Side-Chain Changes in a Minibinder Against a Sphingomonas PemK/MazF Toxin

The surface covered by the binder was a largely hydrophobic patch of helices, strands and loops, bordered by arginines, on a type II toxin-antitoxin system PemK/MazF family toxin from Sphingomonas. The starting minibinder, 66 residues long, lay against it mainly through its third and fourth helices. All structures and binding effects described here were computed predictions, not measurements.

Target sequence: MATRPRYPVITNPGDVLLCEFGPDPRQPGVYPLAGGPISLPPEMTKQRHAVVIATPSSGLAIIAPFSTRAPVPLKAFHVHIPVGSYPFFSRDSWLKGDMLQVVSRDRLDRLFFNGRHQRAALSAADFKAVRAAALGALGLSRLAPHL

Starting binder sequence: MSEFKKFLKEKGYSDEEIKEIMKVYSKRKNTEKKKKAVKVLMELLEENKLSAKQVKIVLNILFSAS

A model of the two together, with the target as the first chain:
């Protein structure tokens, strides 16, 4: 069972990391709100890939999660990353721009792929699409041309 | 005082909220690209006021290095 690294994980905008959202409270023995904040459905739970959108301070990151379930309906604030686009996505994945969160960097760790923990990042084009989706989720799609 | 800071005062953000927003705003040089983006943001804020936290998030999204 992996623990946090000795040093904060390097987080740059566009990086894809593993984010610990907290245990699913529907599991036996997990009590919502016990001992502090945890994620509650329909929020993300468990560990998921997430893209770093911005780093507002040294201890925080603004992130959005990926899901391997195709959203129904597909909205403008979703970004499809087809399987095969990156070695760190083994399945079709959808960025959920409507689930932006500010998280402690302590929730973040490097992805494991190709036999090791290593850095992963979106292309410039995909990262621009992610930022546009996030703005769209906030009702601010008119800002997207200025990214 | 910048046009954006004056706008925030007129929209009723507290002095502390404005201070925090302006920290993020100042991360980027005042290029023409930034001026255009912030002008659109001010227009959007006239239509629908956002919380100070939301404004900071939007600025961080706009100013992310690619």
């Amino acid at each position: 069972m992996a623990t946090r690294p000795r040093y904060p994980v390097i987080t740059n905008p566009g990086d894809v990391l593993l984010c610990e959202f907290g245990p699913d409270p529907r599991q036996p023995g997990v009590y919502p709100l016990a001992g502090g904040p945890i994620s509650l459905p329909p929020e993300m739970t468990k560990q998921r890939h997430a893209v770093v959108i911005a780093t507002p301070s040294s201890g925080l990151a603004i992130i959005a999660p990926f899901s391997t379930r195709a959203p129904v309906p597909l909205k403008a604030f979703h970004v499809h990353i087809p399987v095969g686009s990156y070695p760190f996505f083994s399945r079709d994945s959808w960025l959920k721009g409507d689930m932006l969160q500010v998280v402690s960097r302590d929730r973040l760790d490097r992805l494991f792929f190709n036999g090791r923990h290593q850095r992963a990042a979106l292309s410039a084009a995909d990262f621009k699409a992610v930022r546009a989706a996030a703005l769209g989720a906030l009702g601010l799609s008119r800002l997207a041309p200025h990214l | 005082m910048s046009e954006f800071k004056k706008f925030l005062k007129e929209k009723g953000y507290s002095d502390e909220e404005i201070k925090e927003i302006m920290k993020v705003y100042s991360k980027r040089k005042n290029t023409e690209k930034k001026k255009k983006a912030v002008k659109v943001l001010m227009e959007l804020l006239e239509e629908n006021k956002l919380s100070a936290k939301q404004v900071k998030i939007v600025l961080n999204i706009l100013f992310s290095a690619s």

Each step altered the parent sequence, meaning the best design up to that point, and was compared with it. Every changed residue belonged to the binder.

The first step put isoleucine in place of Val40, and the predicted binding verdict was unfavorable. Both side chains, on the third helix, packed against the target's Arg142, Leu143 and His146. The binder's Ala37 lost its contact with His146 while its Lys33 settled against the target's Leu147, a small rearrangement that did not clearly explain the result.

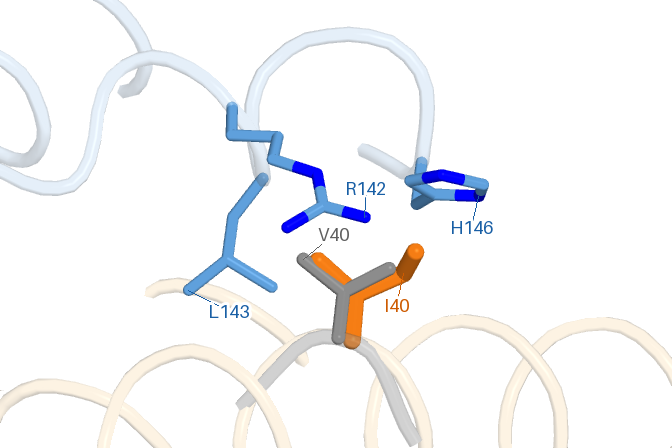
Isoleucine in place of Val40 beside target Arg142, Leu143 and His146, with the old side chain gray, the new one orange and target residues blue. Each close-up shows one of several predicted models, with close polar atoms joined by dashes; the discussion ignores those that don't recur across predictions.

The variant with arginine in place of Lys36, glutamine in place of Leu41 and glutamate in place of Leu50 was predicted to perform far worse than the parent sequence. It had no reliable bound arrangement. Leu41 had rested on the target's Leu143, while Lys36 and Leu50 had only grazed its His146 and Leu140. Placing polar groups beside the target's leucines was a plausible cause, though no change was tested alone.

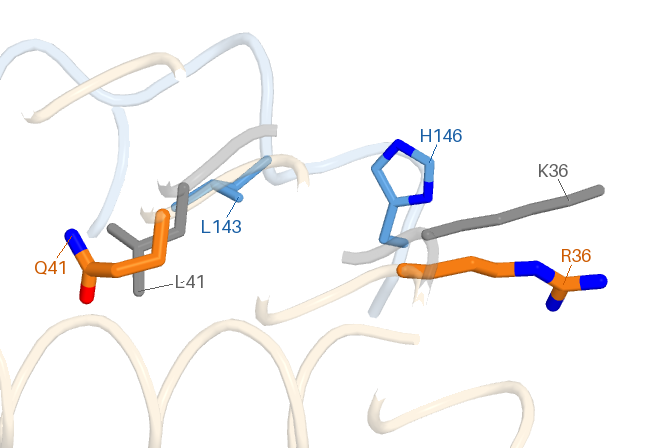
Glutamine in place of Leu41 and arginine in place of Lys36, overlaid on the parent pose near target Leu143 and His146.

Serine in place of Leu62, on the fourth helix, greatly weakened the predicted association. The leucine had packed against the target's Leu143, whereas the serine offered only a backbone hydrogen bond to its Arg131. The binder's Lys33 also came near the like-charged target Lys128. The lost hydrophobic bulk probably mattered most.

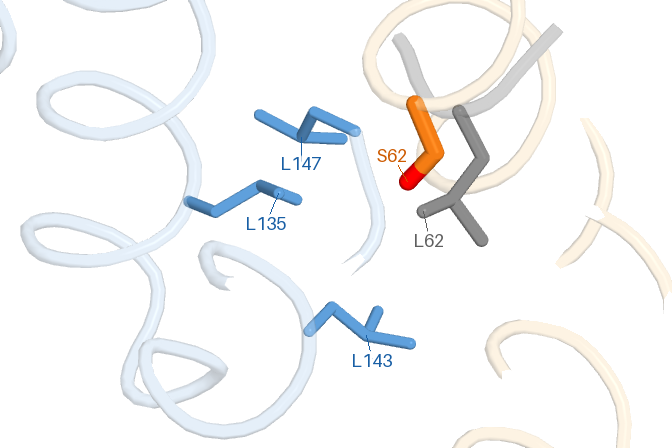
Serine in place of Leu62, with target Leu135, Leu143 and Leu147.

When threonine in place of Val58 was modeled, the complex was stabilized. This similarly shaped fourth-helix residue kept the packing on the target's Leu140. The binder's Leu50 now joined it there, its Ile61 formed a backbone hydrogen bond to target Arg131, and its Ser64 reached target Pro13. The benefit may have come from better overall seating, since the new hydroxyl had no evident target partner. This variant became the parent sequence.

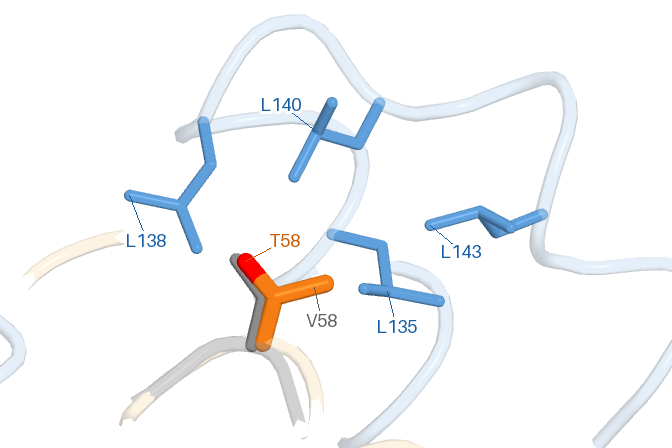
Threonine in place of Val58, among target Leu135, Leu138, Leu140 and Leu143.

With lysine in place of Asn48 and tyrosine in place of Asn60, the predicted affinity moved upward. Loop position 48, previously without a steady partner, hydrogen-bonded to the backbone of the target's Leu138 and Gly139, at a helix end where free carbonyls commonly welcome a positive charge. Tyr60 covered the same target Ala54, Pro56 and Ile62 as the asparagine, but with a ring better suited to nonpolar surface. Either change could have been responsible, and both were carried forward.

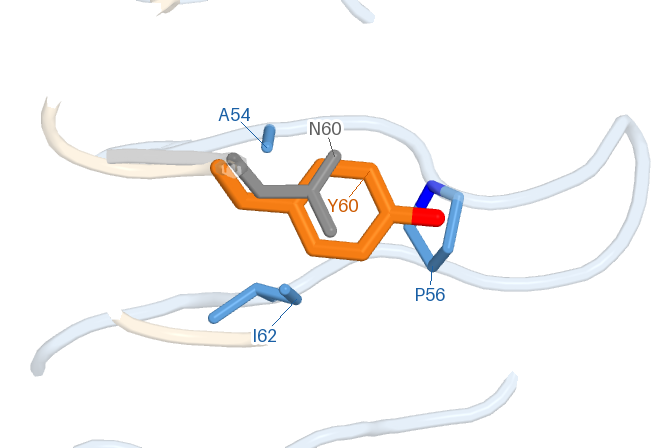
Tyrosine in place of Asn60, against target Ala54, Pro56 and Ile62.

For glutamine in place of Ile57, arginine in place of Leu62 and glutamine in place of Ser64, the computed verdict was strongly unfavorable. No dependable complex emerged. Ile57 had only brushed the target's Ile62 and Leu100, but Leu62 had packed on its Leu143 and Ser64 had hydrogen-bonded to the backbone of its Ile53. Long polar side chains may have fitted these sites poorly.

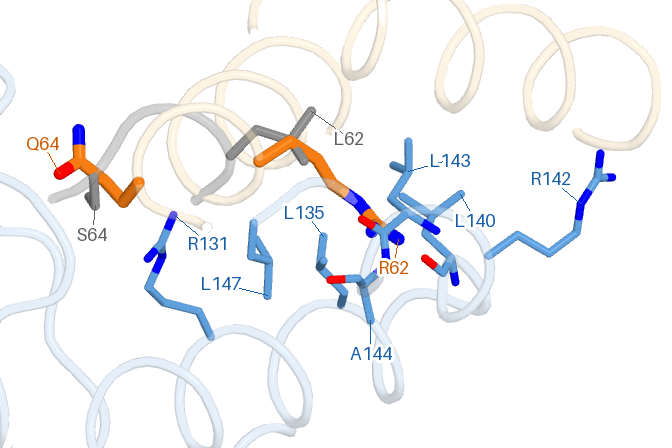
Glutamine in place of Ser64 and arginine in place of Leu62, overlaid on the parent pose near target Arg131, Leu135 and Leu143.

The variant with histidine in place of Leu41 and alanine in place of Ser64 performed worse than the parent sequence in prediction. Histidine still met the target's Leu143, although with a more polar ring. Alanine packed on the target's Phe127 and Arg131 but lacked the hydroxyl to bond with its Ile53 backbone, and the binder's Lys48 lost its bond to target Gly139. Either change could have carried the cost.

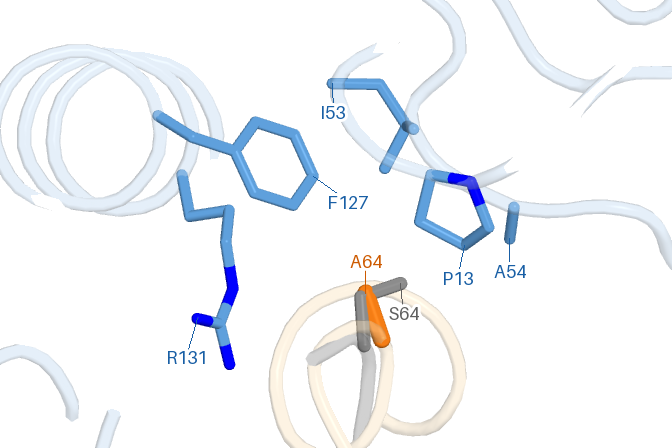
Alanine in place of Ser64, with target Pro13, Ile53, Ala54, Phe127 and Arg131.

Glycine in place of Ala65 did not appreciably alter the predicted association. This residue, in the binder's terminal loop, went from skimming the target's Pro13 and Phe127 to skimming its Arg131, so little was apparently at stake.

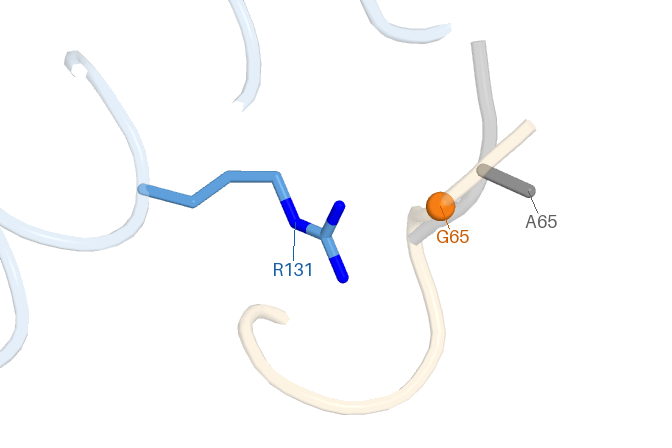
Glycine in place of Ala65, near target Arg131.

When histidine in place of Val40 and phenylalanine in place of Gln54 were modeled, the complex was destabilized. The histidine hydrogen-bonded to the target's His146 and kept its Leu143 contact but no longer packed on its Arg142. The phenylalanine packed on target Leu138, which the glutamine had scarcely reached. These new contacts left the decline unexplained.

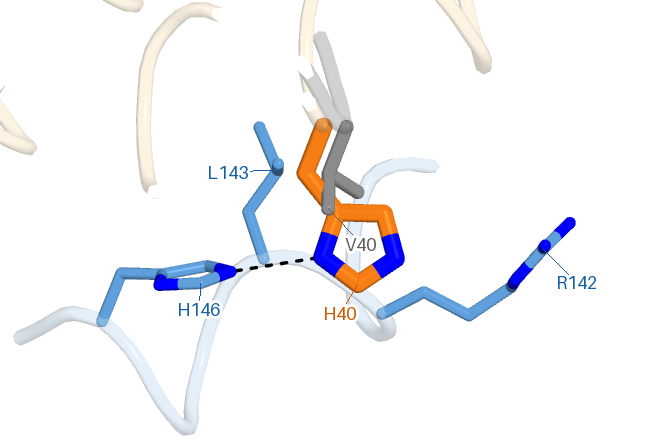
Histidine in place of Val40, beside target Arg142, Leu143 and His146.

With arginine in place of Glu16, tyrosine in place of Arg28 and leucine in place of Ile57, the expected affinity rose. Positions 16 and 28 had no steady target contact before or after. Leu57 packed against the target's Ile62 and Leu100, which isoleucine had only brushed, perhaps because leucine branches farther from the backbone. The binder's Lys27 also gained a hydrogen bond to the backbone of target Thr55, while its Ile61 and Ala65 reached target Leu100 and Phe127, respectively. The credit could not be divided, and all three changes entered the parent sequence.

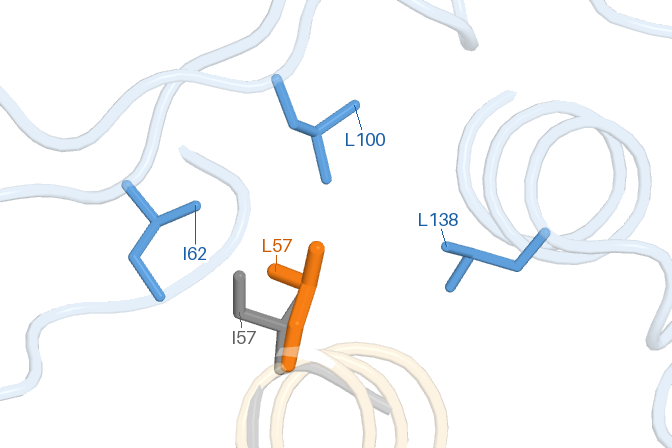
Leucine in place of Ile57, with target Ile62, Leu100 and Leu138.

For leucine in place of Ile61, the predicted verdict was neutral. This fourth-helix position kept its packing on the target's Leu100, Arg131, Ala134 and Leu135 and added its Ile53, while the binder's Leu62 lost a backbone bond to Arg131. The hydrophobic site seemed to accept either isomer.

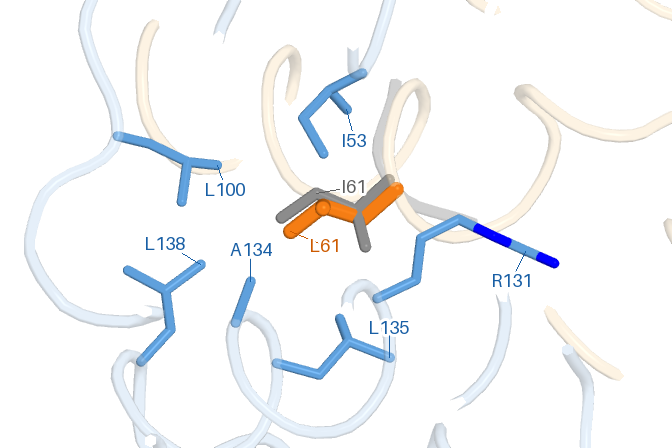
Leucine in place of Ile61, among target Ile53, Leu100, Arg131, Ala134 and Leu135.

The variant with arginine in place of Lys19, asparagine in place of Ser26 and glycine in place of Ala65 was computed to perform on par with the parent sequence. The two second-helix positions never steadily engaged the target, and glycine merely loosened a peripheral contact with its Phe127.

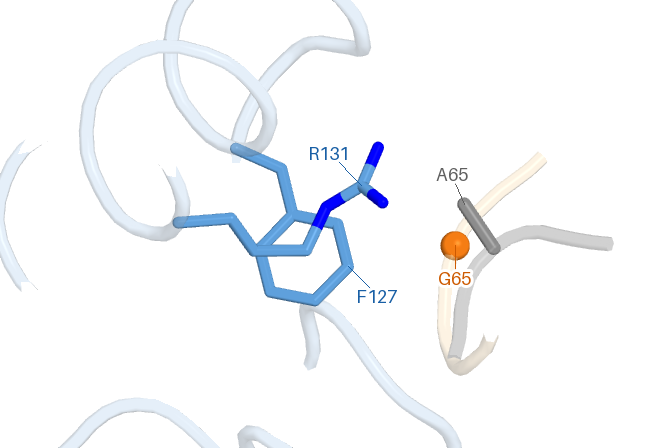
Glycine in place of Ala65, near target Phe127 and Arg131.

Alanine in place of both Leu57 and Tyr60, with arginine in place of Ile61, sharply weakened the predicted association. The binder could no longer be placed with confidence. The alanines removed side chains that had covered the target's Ala54, Pro56, Ile62 and Leu100, while arginine brought positive charge to a nonpolar site beside its Arg131. Together they probably dismantled much of the fourth helix's binding face.

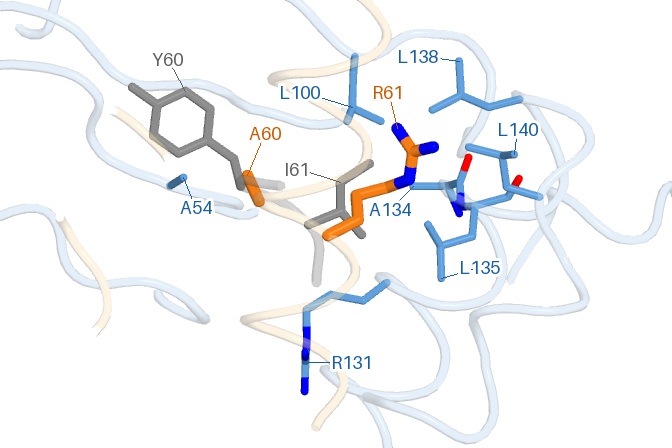
Arginine in place of Ile61 and alanine in place of Tyr60, overlaid on the parent pose near target Ala54, Leu100, Arg131 and Leu135.

When valine in place of Ile18 was modeled, the complex was essentially unaffected. Neither side chain at this second-helix position made steady contact with the target.

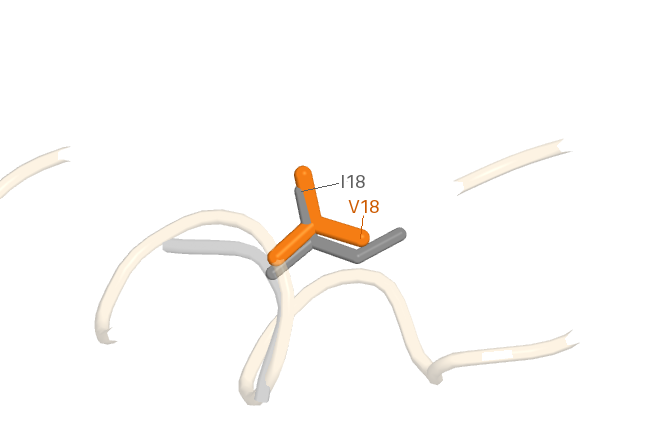
Valine in place of Ile18, with no target residue close enough to be drawn.

With isoleucine in place of Val40, now on the current parent sequence, the predicted affinity hardly moved. Isoleucine added the target's Arg142 to the valine's contacts with its Leu143 and His146. The earlier penalty did not recur, suggesting that it depended on the surrounding sequence.

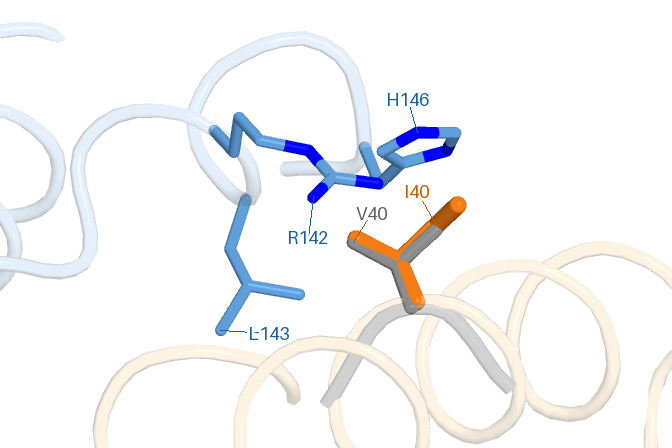
Isoleucine in place of Val40, beside target Arg142, Leu143 and His146.

For glutamate in place of Lys36, phenylalanine in place of Leu57 and alanine in place of Ile61, the computed verdict was neutral. Position 36 still only grazed the target's His146. Ala61 kept its backbone bond to target Arg131 but packed only on Leu135, whereas Phe57 retained target Ile62 and Leu100 and extended to Val102. The larger ring may have compensated for its smaller neighbor.

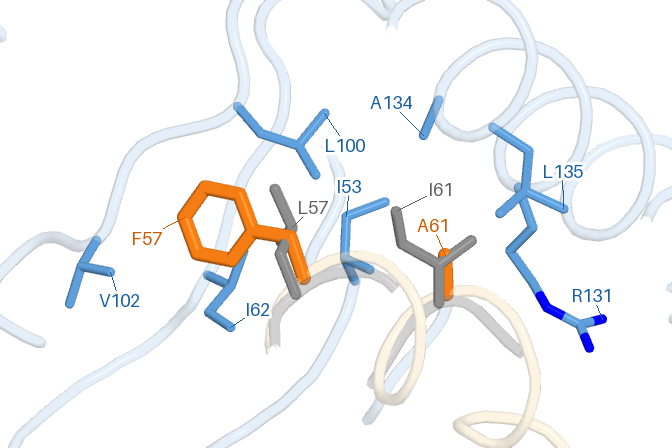
Alanine in place of Ile61 and phenylalanine in place of Leu57, with target Ile62, Leu100, Val102 and Leu135.

The variant with asparagine in place of Lys36 and methionine in place of both Thr58 and Ser64 was predicted to perform far worse than the parent sequence. Position 36 remained marginal. Met58 still met the target's Leu140, but the binder's Leu50 lost that contact, and its Ile61 left target Leu100. Met64 packed on target Pro13 and Phe127 without the serine's bond to the Ile53 backbone. The long side chains may have disturbed the helix's seating.

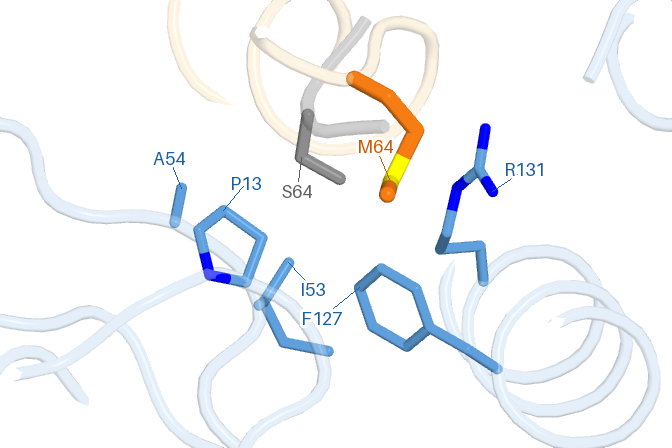
Methionine in place of Ser64, with target Pro13, Ile53, Ala54, Phe127 and Arg131.

Glycine in place of Ala65, alone on this parent sequence, left the predicted association about the same. The methyl group's packing on the target's Phe127 again appeared dispensable.

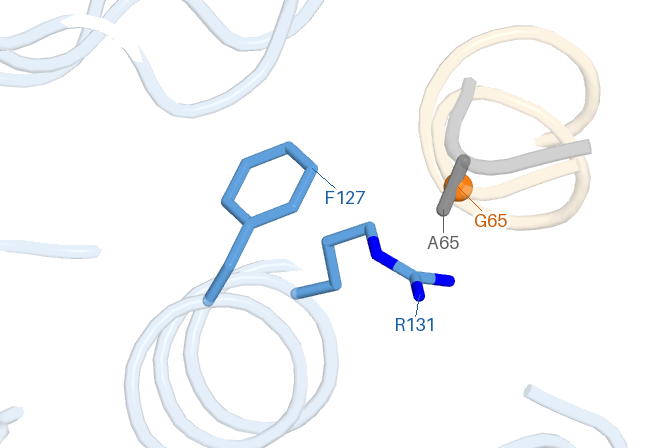
Glycine in place of Ala65, near target Phe127 and Arg131.

When leucine in place of Ile61 was modeled together with glycine in place of Ala65, the complex was largely unaffected. As they had separately, the leucine added target Ile53 and the glycine eased away from target Phe127.

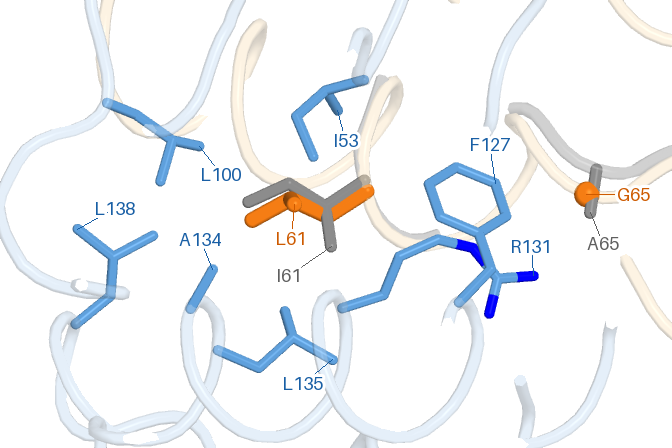
Leucine in place of Ile61 and glycine in place of Ala65, with target Ile53, Leu100, Phe127, Arg131 and Leu135.

The best design thus carried Arg16, Tyr28, Lys48, Leu57, Thr58 and Tyr60. It was predicted to bind far better than the starting sequence, through a confidently modeled interface.

Final binder sequence: MSEFKKFLKEKGYSDREIKEIMKVYSKYKNTEKKKKAVKVLMELLEEKKLSAKQVKLTLYILFSAS

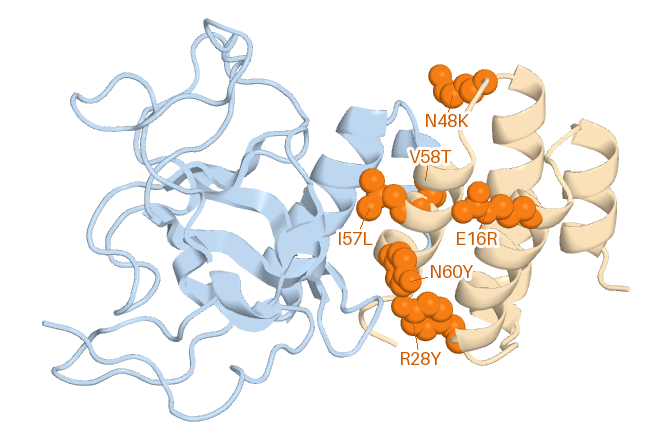
The whole final complex, with the target pale blue, the binder pale orange and side chains that differ from the start as orange spheres.

Overall, the predictions favored a hydrophobic binding face with selected polar contacts at its edges. On the third helix, the binder's Val40, Leu41 and Leu44 covered the target's Leu143, while its Glu43 and Glu47 formed salt bridges with target Arg142, although positions 43, 44 and 47 were never varied. On the fourth, the favored set was leucine at 57, compact threonine at 58, tyrosine at 60, isoleucine or leucine at 61, and leucine at 62. A small hydrogen-bonding serine suited position 64, facing the target's Ile53 backbone, whereas position 65 tolerated glycine. Lys48 belonged to a favorable pair of changes, but its hydrogen bonds did not persist in the final model. The clearest thing to avoid was a small polar residue at 62. Combined changes also argued against polar residues at 41, replacing Ser64, and stripping bulk from 57 and 60 while placing a charge at 61.